# VH and VL mutations at the interface with a RusA family endodeoxyribonuclease

The target was the RusA family crossover junction endodeoxyribonuclease from *Phenylobacterium* sp., and the binder was an antibody Fv. Residues are numbered sequentially along each chain.

Target sequence: MIILPYPPSVNRNLRTVGGRPILSAPYRAWRTEAEAAIKAQGAQPIAGRYDLTIWATAPDKRRRDLDNLIKPISDALVRAGVVVDDSLMRALSIRWTEKIQPGGRVVLKVEESA

Starting VH and VL sequences: VH: EVQLVESGGGLVQPGGSLRLSCAASGFSFIYSFIHWVRQAPGKGLEWVGWILPIYDDTDYADSVKGRFTISADTSKNTAYLQMNSLRAEDTAVYYCARLNNYLDYWGQGTLVTVSS VL: DIQMTQSPSSLSASVGDRVTITCRASQDIETLLAWYQQKPGKAPKLLIYSASRLQSGVPSRFSGSGSGTDFTLTISSLQPEDFATYYCQQDDNFVFTFGQGTKVEIK

Here is the predicted structure of the unmutated complex.
Amino acid sequence: MIILPYPPSVNRNLRTVGGRPILSAPYRAWRTEAEAAIKAQGAQPIAGRYDLTIWATAPDKRRRDLDNLIKPISDALVRAGVVVDDSLMRALSIRWTEKIQPGGRVVLKVEESA
Amino acid sequence: EVQLVESGGGLVQPGGSLRLSCAASGFSFIYSFIHWVRQAPGKGLEWVGWILPIYDDTDYADSVKGRFTISADTSKNTAYLQMNSLRAEDTAVYYCARLNNYLDYWGQGTLVTVSS
Amino acid sequence: DIQMTQSPSSLSASVGDRVTITCRASQDIETLLAWYQQKPGKAPKLLIYSASRLQSGVPSRFSGSGSGTDFTLTISSLQPEDFATYYCQQDDNFVFTFGQGTKVEIK
């Protein structure tokens, strides 16, 4: 299992500067923290196809779209070397937990596909 | 080598209190769910609760909510189970286990006997 | 909470027999299921994870199958060391539920 901080909840992880899309400062900070957390947890790399399960604990009661979590999490897994590329994802399952926790979190189960 | 060692079991009277310890080594304690699972004599496994030390977050089975508290000391890589208002039905071997996708490493267990 | 129902509660078998144990979840748990073996006086040991995957060091006579609500543990040829109690377990939403156990005894 891999435990990450809750990704930024804004509608976009990108913004436009001088007509070019760039990553927002909150997203860059989260991505750096997420990569460091994965490495600190000693996650074993998977070379082939993989299955991803996500449990999300919301930081508060505000309305949030669950599918907005997929891209930041998948990016962090690739960048940290847990998986080679997100095109190797065979299956994805994502759900809210019943808890709300200040700051929130996500818990991942990353497993080699059968 | 991943290790989990429970301690602190013993004989206690109904209504009494007891604290169990789970000393962990060989893995990232702060990022791991540590579970407590118990087994009454001759009975099956019953989940008691877990702690996630990085967030000091816990959850409990309904049968123990309000009486049992799980805590962690990250400087000692140790989880604790504080058991209050003990009842005869709490008599069991208490295991701690690491969650790594599944409960892959278990301690040896420590016996708690609640009897007059 | 998700209820896990094992069948049978106990069985008697001989060395060399094929043994099948079933586990039913009260709702769809995909493949989020594990099987554990427990011998008297010992901690449980993980056998099968993700419904069908063999844990390292577990003999190939053990196999798991199923998804959704219905799961099976099979021992293809029972050995003397396989006389034990077997538990299924689910971990959806981190509220863990075990089956009641299946005791496999020598006939």

All structures and all effects of mutations reported here were computed, and none has been confirmed by experiment.

## The tip of CDR-H3

The first mutant carried N101G in VH. Binding of the target by this binder after N101G was predicted to have improved. VH N101 had hydrogen-bonded through its side chain to the backbone of target M1, and through its own backbone to target K109, which it also lay against. G101 kept only slight contact with both. VH Y55 also lost target I3, and VL D91 and D92 lost salt bridges to target K109 and R95. These contacts do not explain the gain. N101G was carried forward.

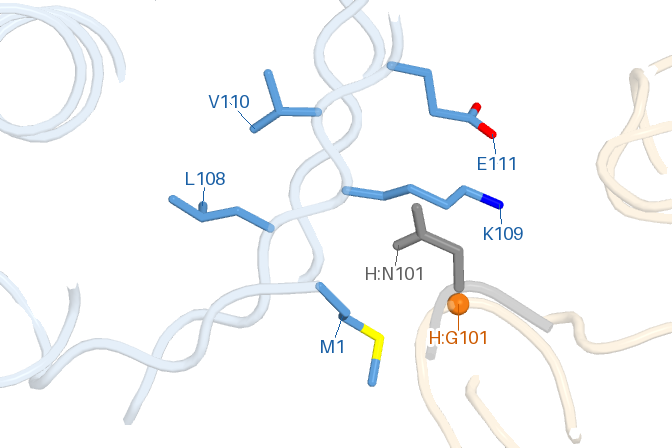
VH N101G beside target M1, L108, K109, V110 and E111, with the old side chain gray, the new one orange and the target blue. In every panel, a dashed line is a polar contact in that particular model; some don't hold up in repeat predictions, and the text doesn't count them.

## CDR-H1 and the light-chain loops

The next mutant combined Y31F in VH with E30D in VL. Given Y31F and E30D, it was expected to fall far short of the best design so far in binding the target. VH F31 kept target Q41 but lost A37 and A40. VL D30 only grazed target S93 and lost E30's salt bridge with R95, although VL D92 gained one there. Aspartate's shorter side chain may have reached less well, but the two mutations were not separated. The best design stayed unchanged.

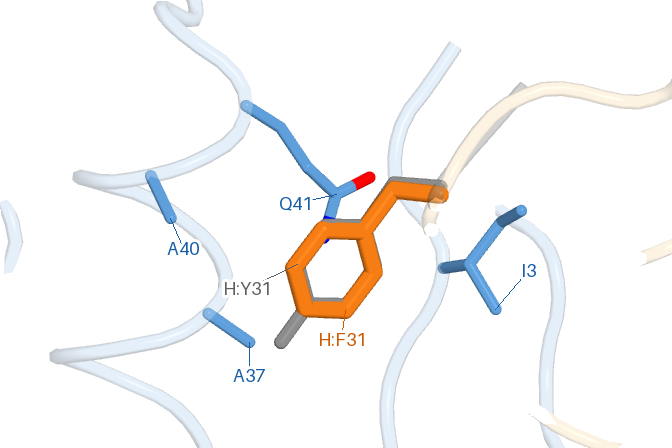
VH Y31F with target I3, A37, A40 and Q41.

Two VL mutations, S50M and F94S, came together next. I'd call S50M with F94S a clear loser for binding the target, as predicted. In the best design so far, S50 hydrogen-bonded to target E111, and F94 packed against W55 and V107. The mutant's pose was too uncertain to show what replaced those contacts. Serine is small and polar, so it probably filled the hydrophobic site of F94 poorly; the share of S50M was unknown. The mutant was dropped.

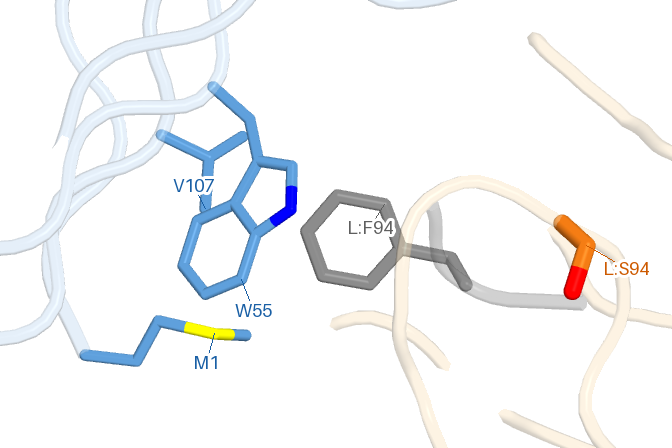
VL F94S laid onto the earlier design's pose, with target M1, W55 and V107.

F94A in VL was then made alone. In the F94A variant, recognition of the target was predicted to be far poorer than in the best design so far. The aromatic ring that had covered target W55 and V107 was gone, and again no reliable pose emerged. Alanine is hydrophobic but much smaller, so lost bulk and aromaticity were the likely cause. This mutant showed that changing F94 was enough for a large predicted loss. F94 was retained.

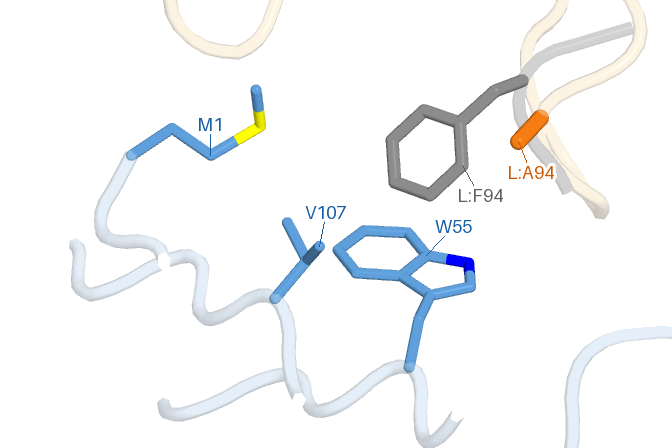
VL F94A laid onto the earlier design's pose, with target M1, W55 and V107.

Y102L in VH was paired with R53V in VL. Binding of the target by this binder after Y102L and R53V was predicted to have deteriorated greatly. VH Y102 had hydrogen-bonded to target K109. VL R53 had formed salt bridges with target D51 and E111, packed on E111 and hydrogen-bonded to the backbone of E112. The mutant's contacts could not be read with confidence. Valine has no charge to offer those acids, a plausible part of the loss, but Y102L may also have contributed. Neither mutation was kept.

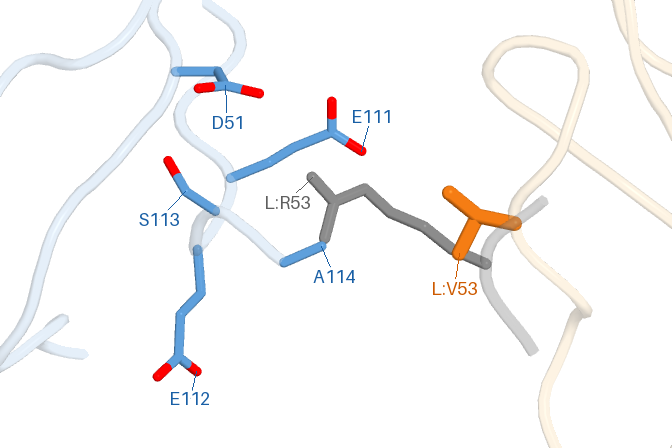
VL R53V with target D51, E111, E112, S113 and A114.

## CDR-H2 and CDR-H3

The following mutant held S28T and Y55G, both in VH. Given S28T and Y55G, it was expected to fall far short of the best design so far in binding the target. S28 had made only marginal contact with target A40, whereas Y55 had packed on R105. The predicted pose was unreliable. Glycine has no side chain to cover R105, which may explain much of the drop, though S28T was not tested alone. The best design so far still carried S28 and Y55.

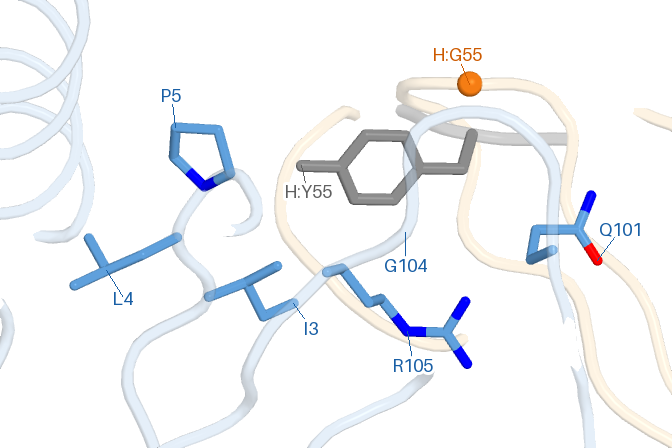
VH Y55G with target I3, L4, P5, Q101, G104 and R105.

N100D and G101Y were then introduced together in VH. I'd call N100D with G101Y a winner for binding the target, as predicted. D100 preserved the side-chain hydrogen bond to the backbone of target M1. Y101 packed on M1, K109 and E111 and hydrogen-bonded through its side chain to the backbone of V110, where G101 had made only slight contact. VL S50 also gained a hydrogen bond to K109. The large aromatic side chain probably helped by adding contact, but N100D could have contributed. Both mutations were carried forward.

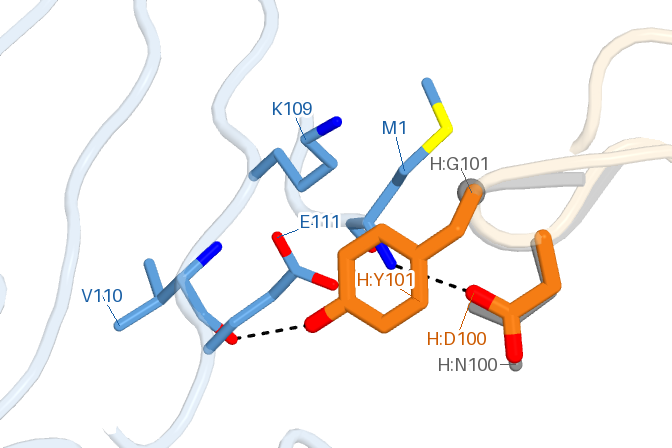
VH N100D and G101Y with target M1, K109, V110 and E111.

Y101G in VH was next joined with L32E in VL. In the Y101G and L32E variant, recognition of the target was predicted to be far poorer than in the best design so far. Y101 had covered target M1, K109 and E111, and L32 had packed on W55. No trustworthy pose showed the new contacts. Placing a charged glutamate against aromatic W55 may have been unfavorable, but the pair left the blame open. Y101 and L32 stayed.

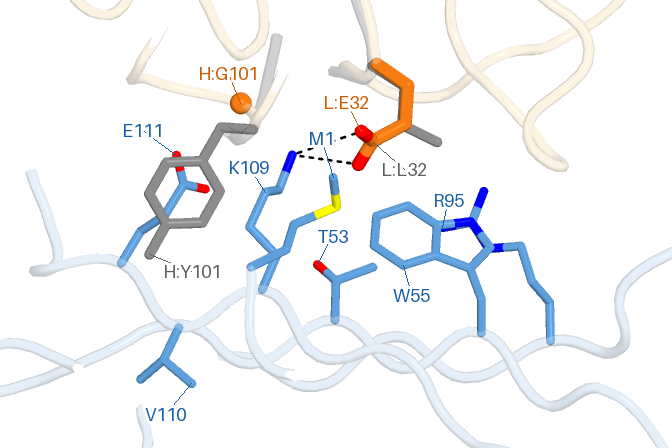
VH Y101G and VL L32E with target M1, T53, W55, R95, K109, V110 and E111.

Y55F and D100P were combined in VH. Binding of the target by this binder after Y55F and D100P was predicted to have deteriorated. F55 still packed on target R105 but exchanged Q101 for I3. P100 bonded to M1 backbone to backbone, replacing the side-chain hydrogen bond of D100, and VH Y101 lost its packing on M1. Proline lacks the acidic side chain of aspartate, which may have mattered, but the cost could not be assigned to one mutation. Y55 and D100 remained.

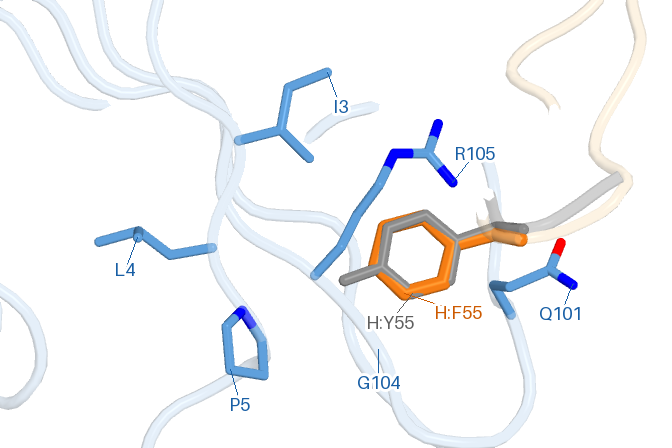
VH Y55F with target I3, L4, P5, Q101, G104 and R105.

The next VH mutant carried D57N and Y101L. Given D57N and Y101L, it was expected to fall far short of the best design so far in binding the target. D57 had formed salt bridges with target K99 and R105, while Y101 had packed on M1, K109 and E111 and bonded to the backbone of V110. The mutant's pose could not be trusted. Asparagine is neutral and cannot form those salt bridges, a likely contributor, but Y101L was changed too. The mutant was not carried forward.

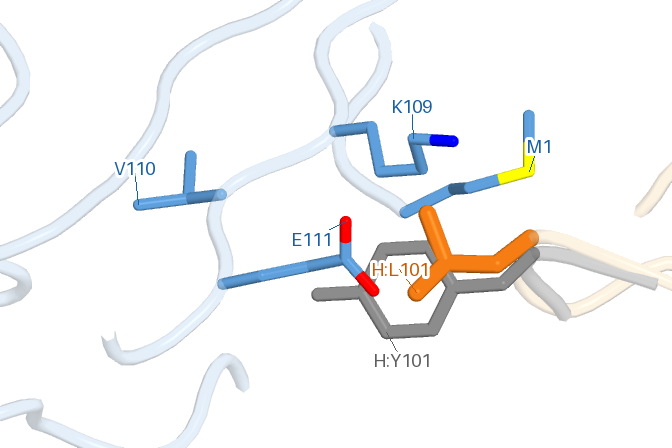
VH Y101L laid onto the earlier design's pose, with target M1, K109, V110 and E111.

## CDR-L1 and the heavy-chain loops

L32M in VL was made alone. I'd call L32M neutral for binding the target, as predicted. M32 packed on target W55 just as L32 had. Both side chains are uncharged and hydrophobic, which probably made them interchangeable here. The best design so far kept L32.

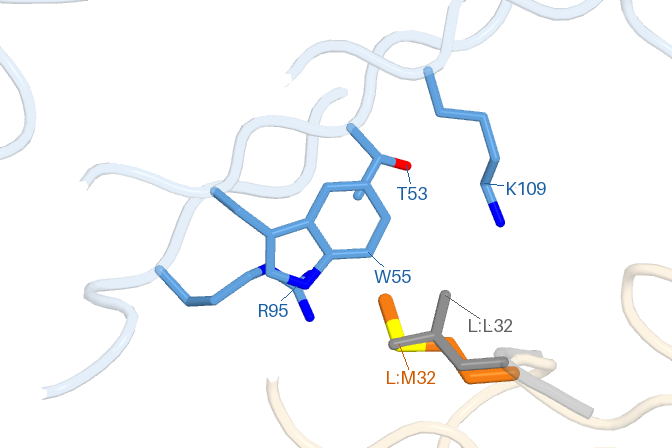
VL L32M with target T53, W55, R95 and K109.

L52M and D57L were paired in VH. In the L52M and D57L variant, recognition of the target was predicted to be far poorer than in the best design so far. L52 had packed on target I3 and R105, and D57 had formed salt bridges with K99 and R105. The new arrangement was not predicted reliably. Leucine at 57 removed the negative charge facing two basic residues, a probable source of loss, though L52M was not isolated. Both original residues were retained.

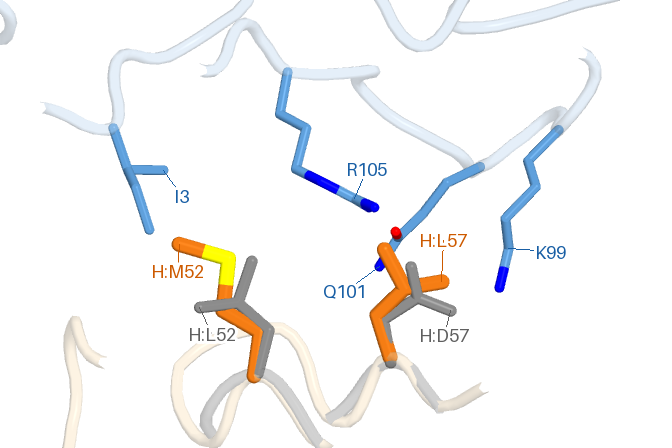
VH L52M and D57L laid onto the earlier design's pose, with target I3, K99, Q101 and R105.

S28N and P53I followed, again in VH. Binding of the target by this binder after S28N and P53I was predicted to have improved. N28 hydrogen-bonded through its side chain to the backbone of target A40, which S28 had only grazed. Neither P53 nor I53 made steady contact with the target, and VH L52 lost its packing on I3. The new polar contact may account for the gain, but an effect of P53I could not be excluded. Both mutations entered the best design.

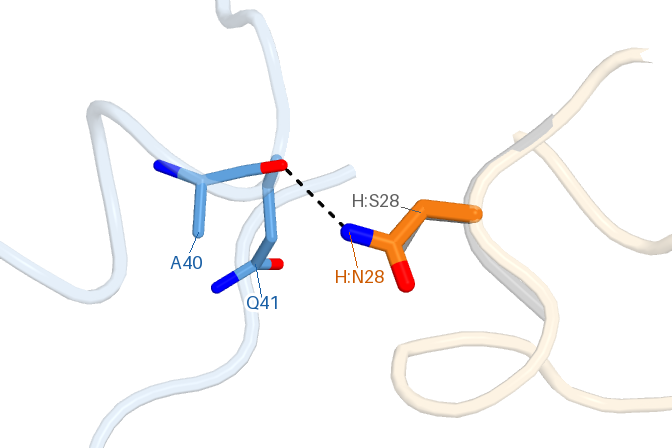
VH S28N with target A40 and Q41.

Y101G in VH and L32E in VL were tried again, now on this newer design. Given Y101G and L32E, the mutant was expected to fall short of the best design so far in binding the target. G101 had only slight contact with target M1 and K109. E32 gained a salt bridge with K109 but gave up W55. VH L52 regained I3, while VH F33 lost M1, VL E30 lost S93 and VL R53 lost its packing on E111. The new charge pair apparently did not make up for the lost contacts. The mutant was set aside.

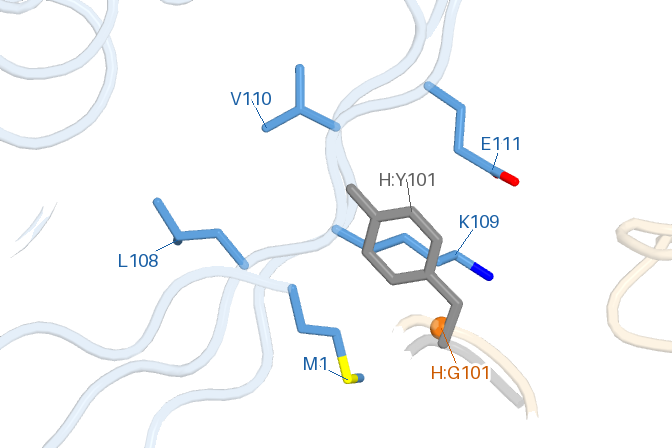
VH Y101G with target M1, L108, K109, V110 and E111.

Y101G was next combined with S32T, both in VH. I'd call S32T with Y101G neutral for binding the target, as predicted. T32 grazed target I3 much as S32 had. G101 lost most of Y101's contacts, but VH Y31 gained packing on A40 and VH Y102 a hydrogen bond to K109, which may have compensated. Because Y101G was tolerated here, L32E was the likelier source of loss in the preceding mutant. The best design so far was unchanged.

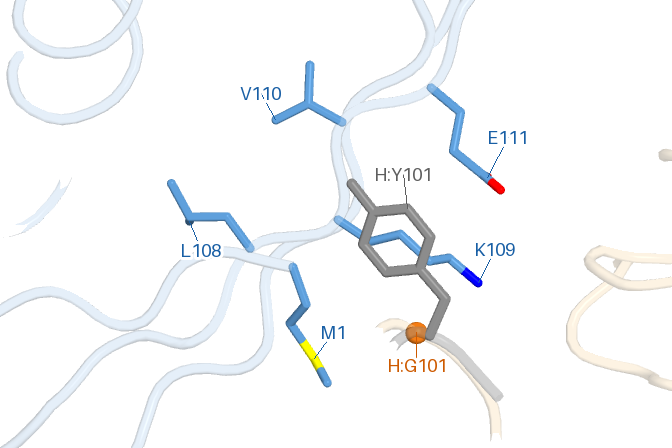
VH Y101G, from the mutant with S32T, with target M1, L108, K109, V110 and E111.

## CDR-H1, CDR-H2 and CDR-L3

Y31R in VH was made alone. In the Y31R variant, recognition of the target was predicted to be far poorer than in the best design so far. Y31 had packed on target A37 and Q41; no dependable pose was found for R31. Arginine brings a positive charge and lacks an aromatic ring, so it was probably a poor substitute beside A37. Y31 was kept.

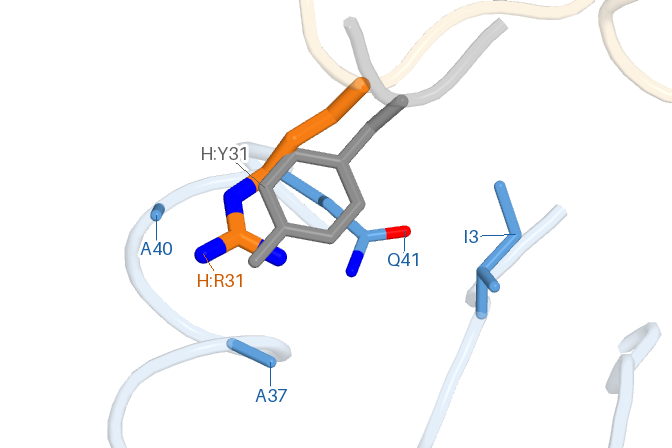
VH Y31R with target I3, A37, A40 and Q41.

L52V and Y55D were combined in VH. Binding of the target by this binder after L52V and Y55D was predicted to have deteriorated greatly. V52 still packed on target R105. D55 formed a salt bridge with R105, packed on Q101 and hydrogen-bonded to it through its own backbone. Elsewhere, VH Y101 lost E111, VL E30 lost S93 and VL L32 lost W55, while VH D57 gained packing on R105 and VL F94 on T97. The added salt bridge apparently did not offset losing the tyrosine ring and the other contacts. Neither mutation was adopted.

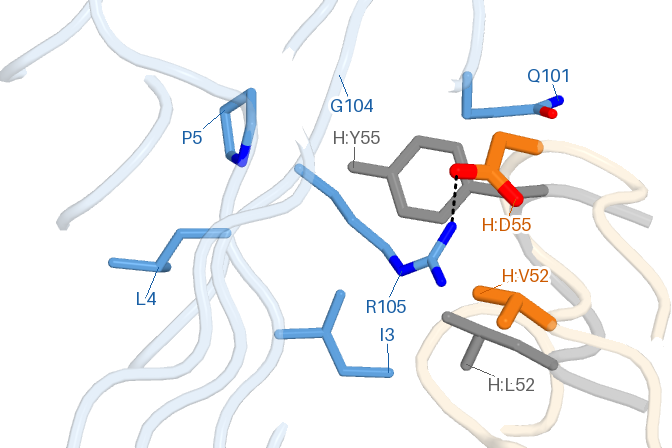
VH L52V and Y55D with target I3, L4, P5, Q101, G104 and R105.

D92Y in VL was made alone. Given D92Y, the mutant was expected to fall short of the best design so far in binding the target. D92 had made no steady contact, yet Y92 packed on target R95 and hydrogen-bonded to W55 through its own backbone, as VL D91 now did too. VH L52 and Y55 gained I3. Against this, VH Y31 lost A37, W50 lost K99 and Y55 lost Q101. The contacts did not clearly explain the result. D92 was retained.

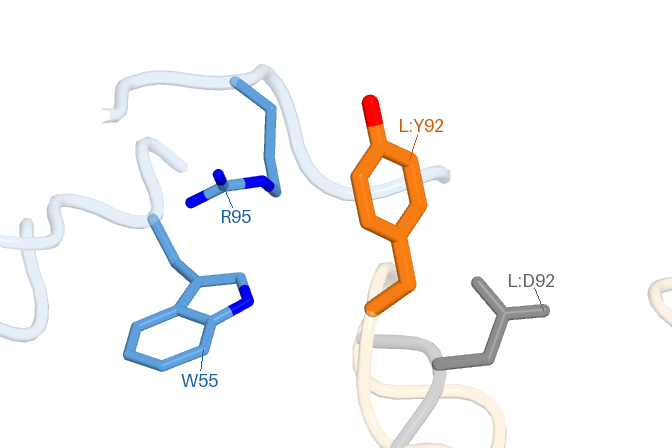
VL D92Y with target W55 and R95.

## The best design

The best design overall carried S28N, P53I, N100D and N101Y in VH, with VL unchanged. It was predicted to bind the target far better than the starting design.

Final VH and VL sequences: VH: EVQLVESGGGLVQPGGSLRLSCAASGFNFIYSFIHWVRQAPGKGLEWVGWILIIYDDTDYADSVKGRFTISADTSKNTAYLQMNSLRAEDTAVYYCARLDYYLDYWGQGTLVTVSS VL: DIQMTQSPSSLSASVGDRVTITCRASQDIETLLAWYQQKPGKAPKLLIYSASRLQSGVPSRFSGSGSGTDFTLTISSLQPEDFATYYCQQDDNFVFTFGQGTKVEIK

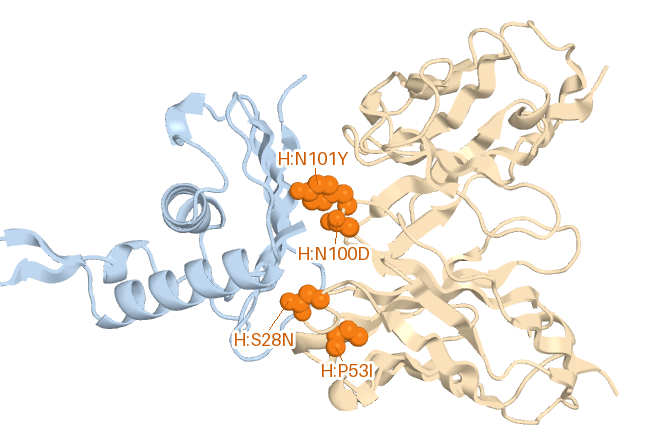
The whole final complex, with the target pale blue, the binder pale orange and the side chains that differ from the start as orange spheres.

## What this target wants from a binder

The predictions favored an aromatic residue at VL 94, over target W55 and V107, and tyrosine at VH 31, beside A37 and Q41. Single mutations supported both. At VL 32, against W55, leucine and methionine served equally; glutamate appeared costly.

At VH 57, an acid suited target K99 and R105, and both replacements came with large predicted losses. At VH 55, tyrosine was favored over glycine, aspartate and phenylalanine, and at VH 52 leucine was safest. All these changes had partners, so their individual costs remain uncertain.

Near target M1 and K109, VH 101 accepted tyrosine or glycine, while VH 100 favored asparagine or aspartate over proline, with the same caution. Asparagine at VH 28 offered a polar contact to A40, although its gain came alongside P53I. Retaining VL E30 and R53 kept charges that matched target R95, D51 and E111. The predictions advised against shrinking the aromatic contacts, removing the acid at VH 57, or assuming that a new salt bridge or extra contact would repay what it displaced.